Antibody substitutions against an HPt domain-containing protein

An aspartate, one helical turn past a histidine, stands out on an alanine-rich face of the target, an HPt domain-containing protein from Rhodovarius crocodyli. The binder is an antibody Fv. All structures and binding changes here are computed, and none is confirmed by measurement.

Target: MTRAYEAIDKIRSEVSTDYAGHQPSAVELSRLRSSLHALRGAASHVSDALPLSHCTPELLQAEGTILLAATAEVQAFRRRHPLGRRAA

Starting design: VH: EVQLQESGPSLVKPSQTLSLTCSVTGVSIIFVLGNWIRKFPGNKFEYMGYIFILNITYYNPSLKSRISFTRDTSKNQFYLKLNSVTTEDTATYYCAIGENWIWGAGTTVTVSS VL: DVVMTQSPVSLPVSLGDQASISCRSSQSVLGGNGNNLLHWFLQKPGQSPKLLIYKASNRNSGVPDRFSGSGSGTDFTFKISRVEAEDLGVYFCFQYLHIPPTFGGGTKLEIK

Co-folded model of the target and the binder:
Amino acid sequence: MTRAYEAIDKIRSEVSTDYAGHQPSAVELSRLRSSLHALRGAASHVSDALPLSHCTPELLQAEGTILLAATAEVQAFRRRHPLGRRAA
Amino acid sequence: EVQLQESGPSLVKPSQTLSLTCSVTGVSIIFVLGNWIRKFPGNKFEYMGYIFILNITYYNPSLKSRISFTRDTSKNQFYLKLNSVTTEDTATYYCAIGENWIWGAGTTVTVSS
Amino acid sequence: DVVMTQSPVSLPVSLGDQASISCRSSQSVLGGNGNNLLHWFLQKPGQSPKLLIYKASNRNSGVPDRFSGSGSGTDFTFKISRVEAEDLGVYFCFQYLHIPPTFGGGTKLEIK
């Protein structure tokens, strides 16, 4: 089962690759990467807590919310900076 | 760059409520774990607790009856209230965020008559 | 509460010396996923703490490779291979596996 921090690492890698050298989005990409770093940290906290005595149902719910937020931020970024590639 | 700054009173009288603000720039706090830590005279740190998404909070049991955290994501700030302070609450108070533990500058609070 | 015991309390060194700091926890801080949930911080005089080593052995971004951490479970070691003047200050271990999370008492690194 993929943890949210792993999924966020994949999302970070994909967007960084897709937009490497893309000048119009460079400032917003840097801000997106900082936001994804924070979300990855939050997801890592939940993952570290899952096998432990202080993991709560609220923290488990938060894992799903964190992943959805990361996905939504990337989708919004991609809509603001569409790449000129045709769909296959 | 991510920066944190604590603000609030430097002097509080016993029995009063201490209120502190952590102001964050460079990253949104919406999905960031916001920590409060204090350092007593003599280099002793105490982890006070955190506030997290959905306003999920954790409080150190030693403080649980006296402490509360809130946040305002529109101002990118999170807050500490500590009720019924005594001279034993005299400390430097820090906020810190994120996986890489970016700390604020700290604010020294003295509890004295 | 998990007690984090650091030794020595004070570590006088000459510049260029190797430095070694011990942190021992009263309970294992090895999580079920194989991570030791233990960090090392440095607080230099007049500054806020900075994270140097996370999860026992990983250097934080921008931390020179002369700093290292090792150990697992209950016994942890922080090392500086060659002390520089900017390394002086107080070093703290911190565990966050057990609630409440707790800090060690600190080790002051100072010039002989």

Binder residues are marked HC (heavy chain) or LC (light chain) and numbered sequentially along each chain; unmarked residues are the target's. Each step is compared with the best design so far.

1. HC I30K and V32L (CDR-H1) and L54G (CDR-H2) alter a starting design whose position on the target is uncertain. What affinity change is expected? Prediction: An increase, and all three are kept. HC Lys30 forms a salt bridge with Glu73, HC Leu32 rests on Ala38, and HC Gly54 makes no steady contact. Charge pairing and nonpolar packing may anchor the loop, though no substitution can be credited alone.

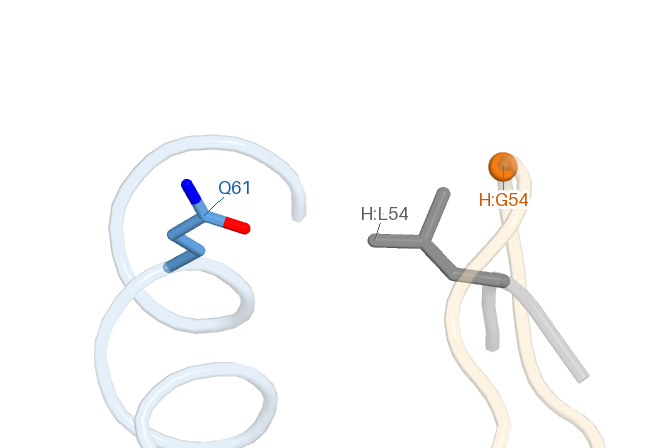
HC L54G near Gln61, with old side chains gray, new ones orange and target residues blue. These views use one predicted model apiece and draw its polar contacts as dashes; the text follows the consensus of the predictions, so the two can differ.

2. HC F31Y changes a ring lying against Ser35, Leu39 and Glu73, while HC E99H (CDR-H3) replaces a residue grazing Gly41. Is the target held more firmly? Prediction: No, less firmly. The variant has no reliable placement, so contacts cannot say which substitution is responsible.

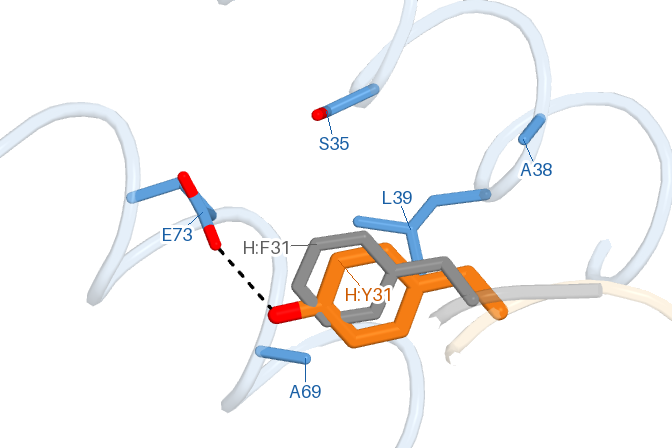
HC F31Y with Ser35, Ala38, Leu39, Ala69 and Glu73.

3. LC G32W (CDR-L1) replaces a glycine whose backbone hydrogen-bonds to that of Asp48. Might binding be poorer? Prediction: Yes, poorer binding is expected. The binding mode becomes uncertain, perhaps because a bulky indole fits badly where the backbones approach so closely.

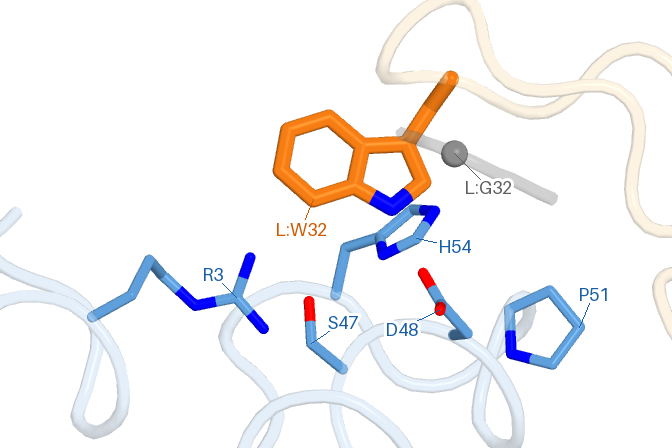
LC G32W with Arg3, Ser47, Asp48, Pro51 and His54.

4. HC L32K and LC Y96W (CDR-L3) change residues packed against Ala38 and His45, respectively. How should affinity respond? Prediction: With a large decrease. No dependable pose emerges. A charge against alanine or a larger ring against histidine could each be to blame.

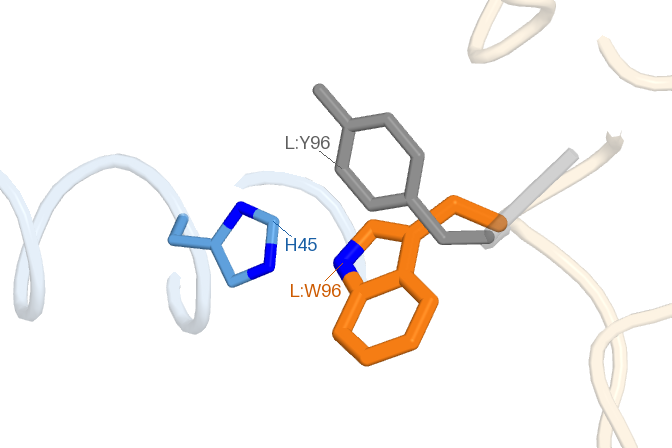
LC Y96W beside His45.

5. LC I99H (CDR-L3) replaces an isoleucine touching Cys55 and Thr56. Does this tighten the hold? Prediction: Yes, and the histidine stays. It has no steady target contact, although LC Asn33 now packs against Asp48. The old contact seems dispensable, but the gain is not clearly explained.

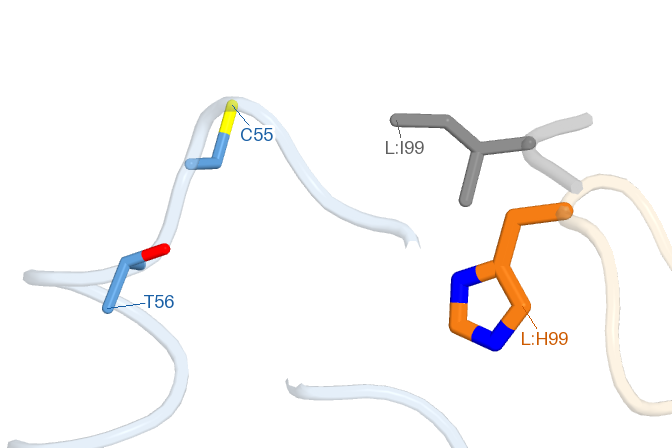
LC I99H with Cys55 and Thr56.

6. LC G32Y changes the glycine bonded to Asp48, and LC L97Y (CDR-L3) a leucine against Ala49 and Leu52. Should binding weaken? Prediction: Yes. Both tyrosines lie on Pro51 instead. LC Lys55 gains a salt bridge to Asp48, but the backbone hydrogen bonds from LC positions 32 and 33 to that aspartate vanish, which may cost more.

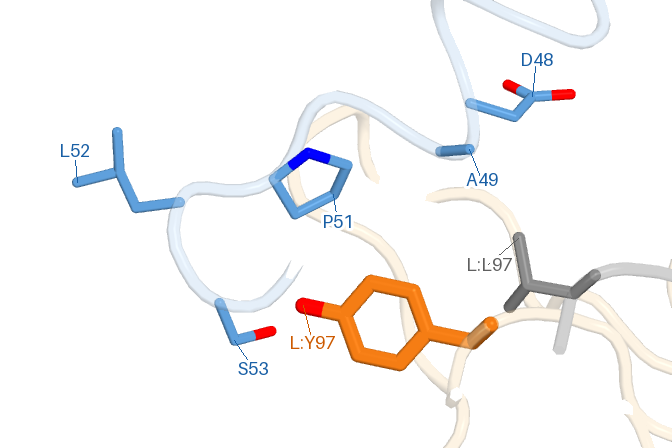
LC L97Y with Asp48, Ala49, Pro51, Leu52 and Ser53.

7. HC L33Y (CDR-H1) replaces a leucine with no lasting target contact. What is the expected effect on affinity? Prediction: An increase, so the tyrosine is carried forward. It packs on Ala42, and HC Ile56 picks up Gln61. The longer, flat side chain probably fills space above the small alanine.

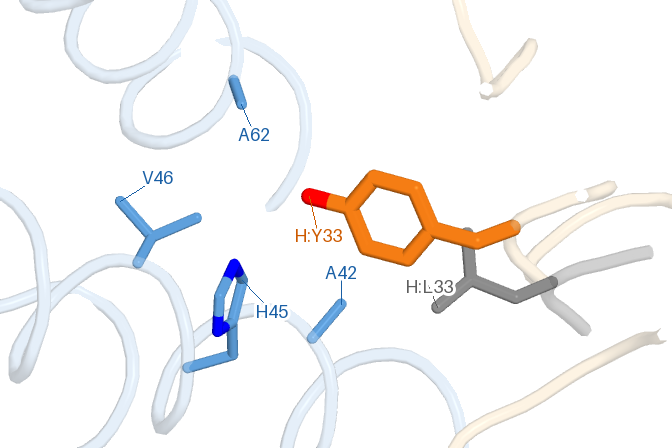
HC L33Y with Ala42, His45, Val46 and Ala62.

8. HC I53S (CDR-H2) alters a contact with Thr65 and Ile66, HC E99L one with Gly41, and LC G31N (CDR-L1) a glancing one with Asp48 and Leu52. Is the target bound more firmly? Prediction: No, far less firmly. The pose becomes uncertain. Losing isoleucine's hydrophobic packing is one plausible cause among the three changes.

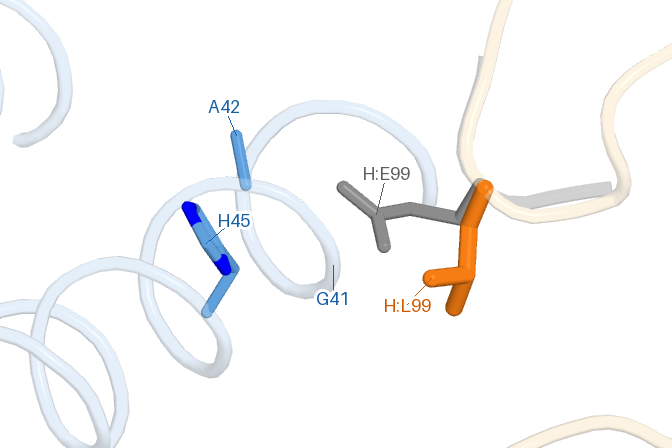
HC E99L, laid onto the earlier design's pose, with Gly41, Ala42 and His45.

9. HC F31Y changes the ring against Ser35, Leu39, Ala69 and Glu73; HC Y33K the one on Ala42; and HC I56V (CDR-H2) a contact with Gln61, Ala62 and Thr65. Might this variant bind more poorly? Prediction: Yes. HC Tyr31 adds a hydrogen bond to Glu73, but HC Lys33 only brushes His45 and HC Val56 shifts to Glu58. CDR-L1 also loses backbone bonds to Asp48, despite new side-chain bonds there. Lost packing may outweigh the polar gains.

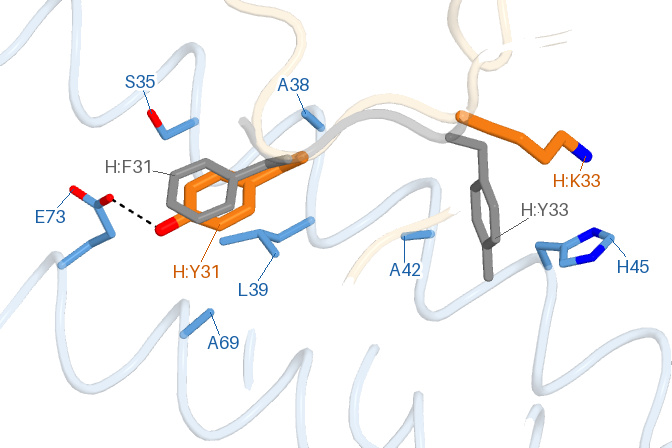
HC F31Y and Y33K with Ser35, Leu39, Ala42, His45 and Glu73.

10. LC G32S and N33R change neighbors that hydrogen-bond to Asp48, the asparagine also to Ser47. Which way should affinity move? Prediction: Up, and both are kept. LC Ser32 retains the backbone pairing and bonds to the main chain of Ser47 and Asp48. LC Arg33 hydrogen-bonds to Tyr5 and Ser44 and forms a salt bridge with Asp48, as does LC Lys55 (CDR-L2). Together they seem to complement the aspartate's charge and polar surroundings.

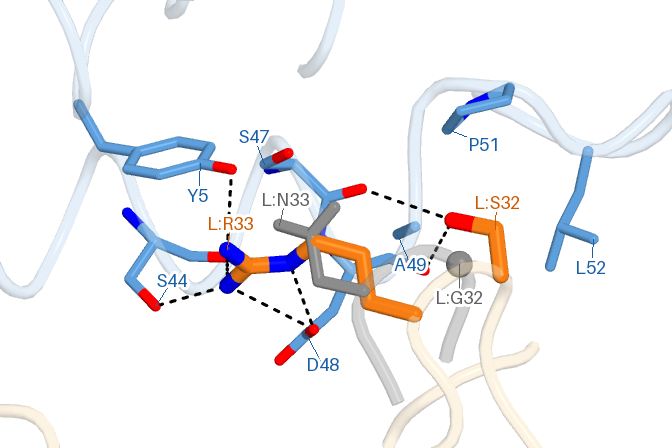
LC N33R and G32S with Tyr5, Ser44, Ser47 and Asp48.

11. LC S32W replaces the serine bonded to the main chain of Ser47 and Asp48. Does the grip strengthen? Prediction: No, it weakens. Tryptophan keeps the backbone pairing with Asp48 and reaches Pro51 and Leu52, but this packing apparently cannot replace the serine's other hydrogen bonds. Bulk again seems unsuitable here.

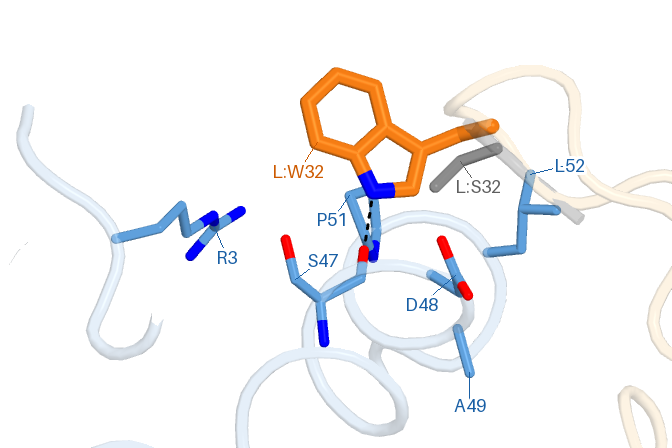
LC S32W with Ser47, Asp48, Pro51 and Leu52.

12. HC N55D (CDR-H2) changes a residue without steady contact, while LC S32W and R33N change the pair engaging Tyr5, Ser44, Ser47 and Asp48. Is poorer binding expected? Prediction: Yes, much poorer. HC Asp55 remains unengaged, and LC Trp32 lies along Leu50, Pro51 and Leu52. LC Asn33 hydrogen-bonds to Asp48 without the salt bridge or the reach to Tyr5 and Ser44, probably compounding the tryptophan's cost.

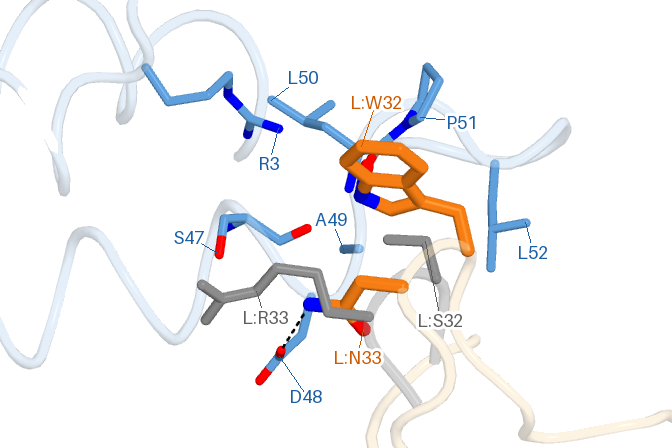
LC S32W and R33N with Ser47, Asp48, Leu50, Pro51 and Leu52.

13. HC Y33S replaces the ring resting on Ala42. What happens to affinity? Prediction: A large decrease. Serine makes no steady contact and is presumably too short to cover the alanine. This lone substitution points to the ring's importance, since a hydroxyl is present in both residues.

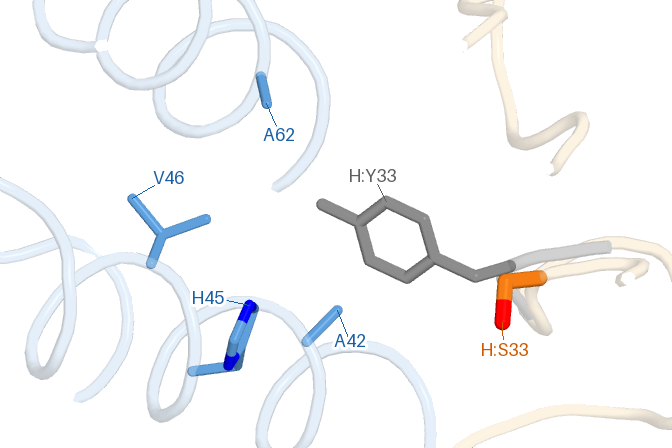
HC Y33S with Ala42, His45, Val46 and Ala62.

14. LC S32W and R33N, at the pair bonded around Asp48, come with LC P101D (CDR-L3), at a proline lacking steady contact. Is the target held more tightly? Prediction: No, far less tightly. LC Trp32 touches Pro51 and the Ser47 backbone, LC Asn33 bonds only to Asp48, and LC Asp101 finds no partner. The thinner polar network is a likely cause, though losing proline could also reshape its loop.

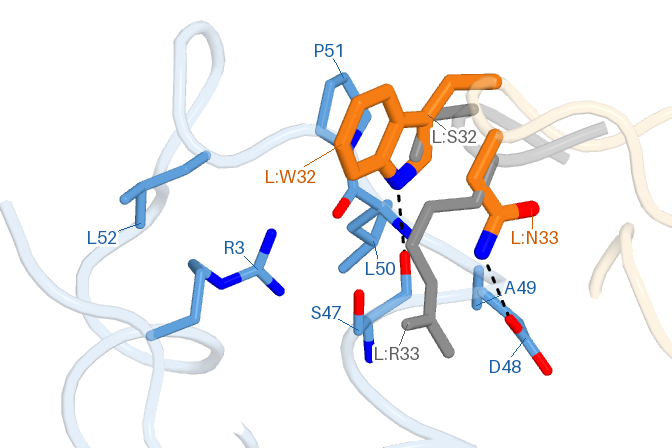
LC S32W and R33N with Ser47, Asp48, Ala49 and Pro51.

15. HC G34A (CDR-H1) changes a glycine that makes no lasting contact. Might binding suffer? Prediction: No, it should be similar, and glycine is retained. Alanine also stays clear of the target, so its methyl seems to matter little.

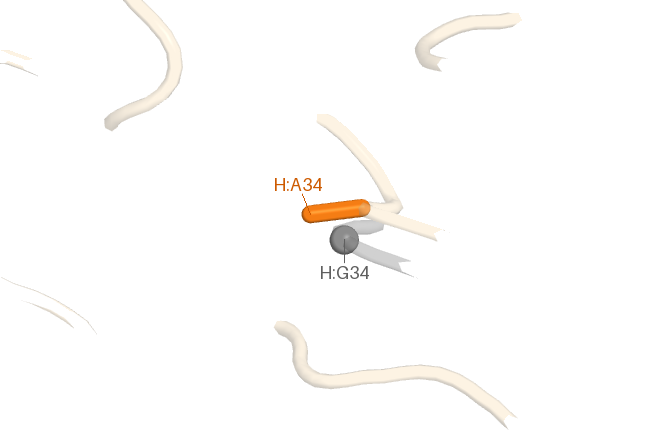
HC G34A, with no target residue close enough to draw.

16. HC N55D changes an unengaged asparagine, and LC R33N the arginine spanning Tyr5, Ser44, Ser47 and Asp48. What affinity change is expected? Prediction: A decrease. HC Asp55 has no steady partner. LC Asn33 still touches Tyr5, Ser47 and Asp48, but both its position and LC Lys55 lose their salt bridges. New backbone hydrogen bonds nearby apparently fail to compensate, although HC N55D may share the blame.

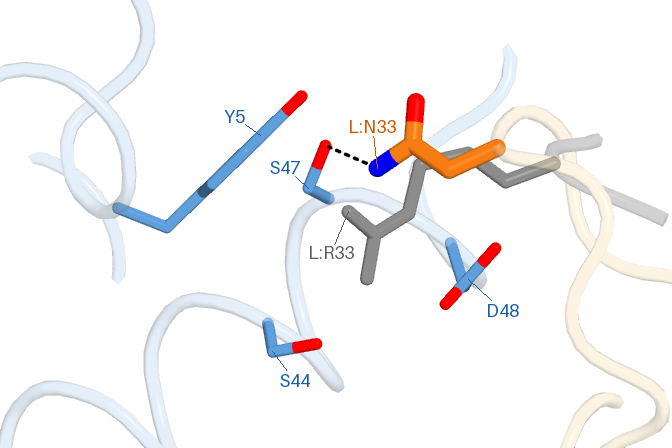
LC R33N with Tyr5, Ser44, Ser47 and Asp48.

17. HC F31L replaces the ring against Ser35, Leu39 and Glu73. Is the target bound more firmly? Prediction: No, far less firmly. Leucine touches the same residues, yet HC Leu32 loses Ala38 and HC Ile53 trades Ile66 for Ala69. Phenylalanine's size and shape may position the neighboring contacts.

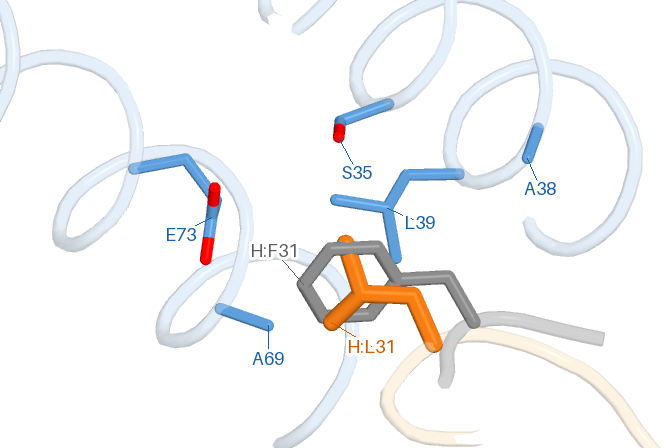
HC F31L with Ser35, Ala38, Leu39, Ala69 and Glu73.

The best design overall comes from step 10 and carries HC I30K, V32L, L33Y and L54G with LC G32S, N33R and I99H. It is predicted to bind far better than the start, with a confidently modelled interface.

Final design: VH: EVQLQESGPSLVKPSQTLSLTCSVTGVSIKFLYGNWIRKFPGNKFEYMGYIFIGNITYYNPSLKSRISFTRDTSKNQFYLKLNSVTTEDTATYYCAIGENWIWGAGTTVTVSS VL: DVVMTQSPVSLPVSLGDQASISCRSSQSVLGSRGNNLLHWFLQKPGQSPKLLIYKASNRNSGVPDRFSGSGSGTDFTFKISRVEAEDLGVYFCFQYLHHPPTFGGGTKLEIK

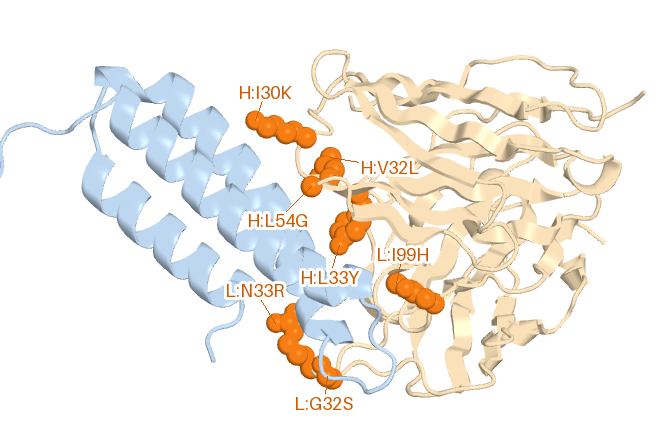
The final complex, target pale blue and binder pale orange, with side chains that differ from the start as orange spheres.

What does this target want? The predictions favor a light chain that surrounds Asp48 with positive charge and hydrogen bonds: a small serine at LC 32, arginine at LC 33, asparagine at LC 35 and lysine at LC 55. Alongside, LC Tyr96 and LC Leu97 cover His45 and Ala49.

For the heavy chain, they favor close packing on the helices: phenylalanine at HC 31 against Leu39, leucine at HC 32 on Ala38, and tyrosine at HC 33 on Ala42. HC Phe52, Ile53 and Ile56 cover the surface around Ala62, Thr65 and Ile66, and HC Lys30 pairs with Glu73.

The clearest things to avoid are tryptophan at LC 32, leucine at HC 31 and serine at HC 33. Giving up LC Arg33 also looks costly, though it is only tried alongside other substitutions.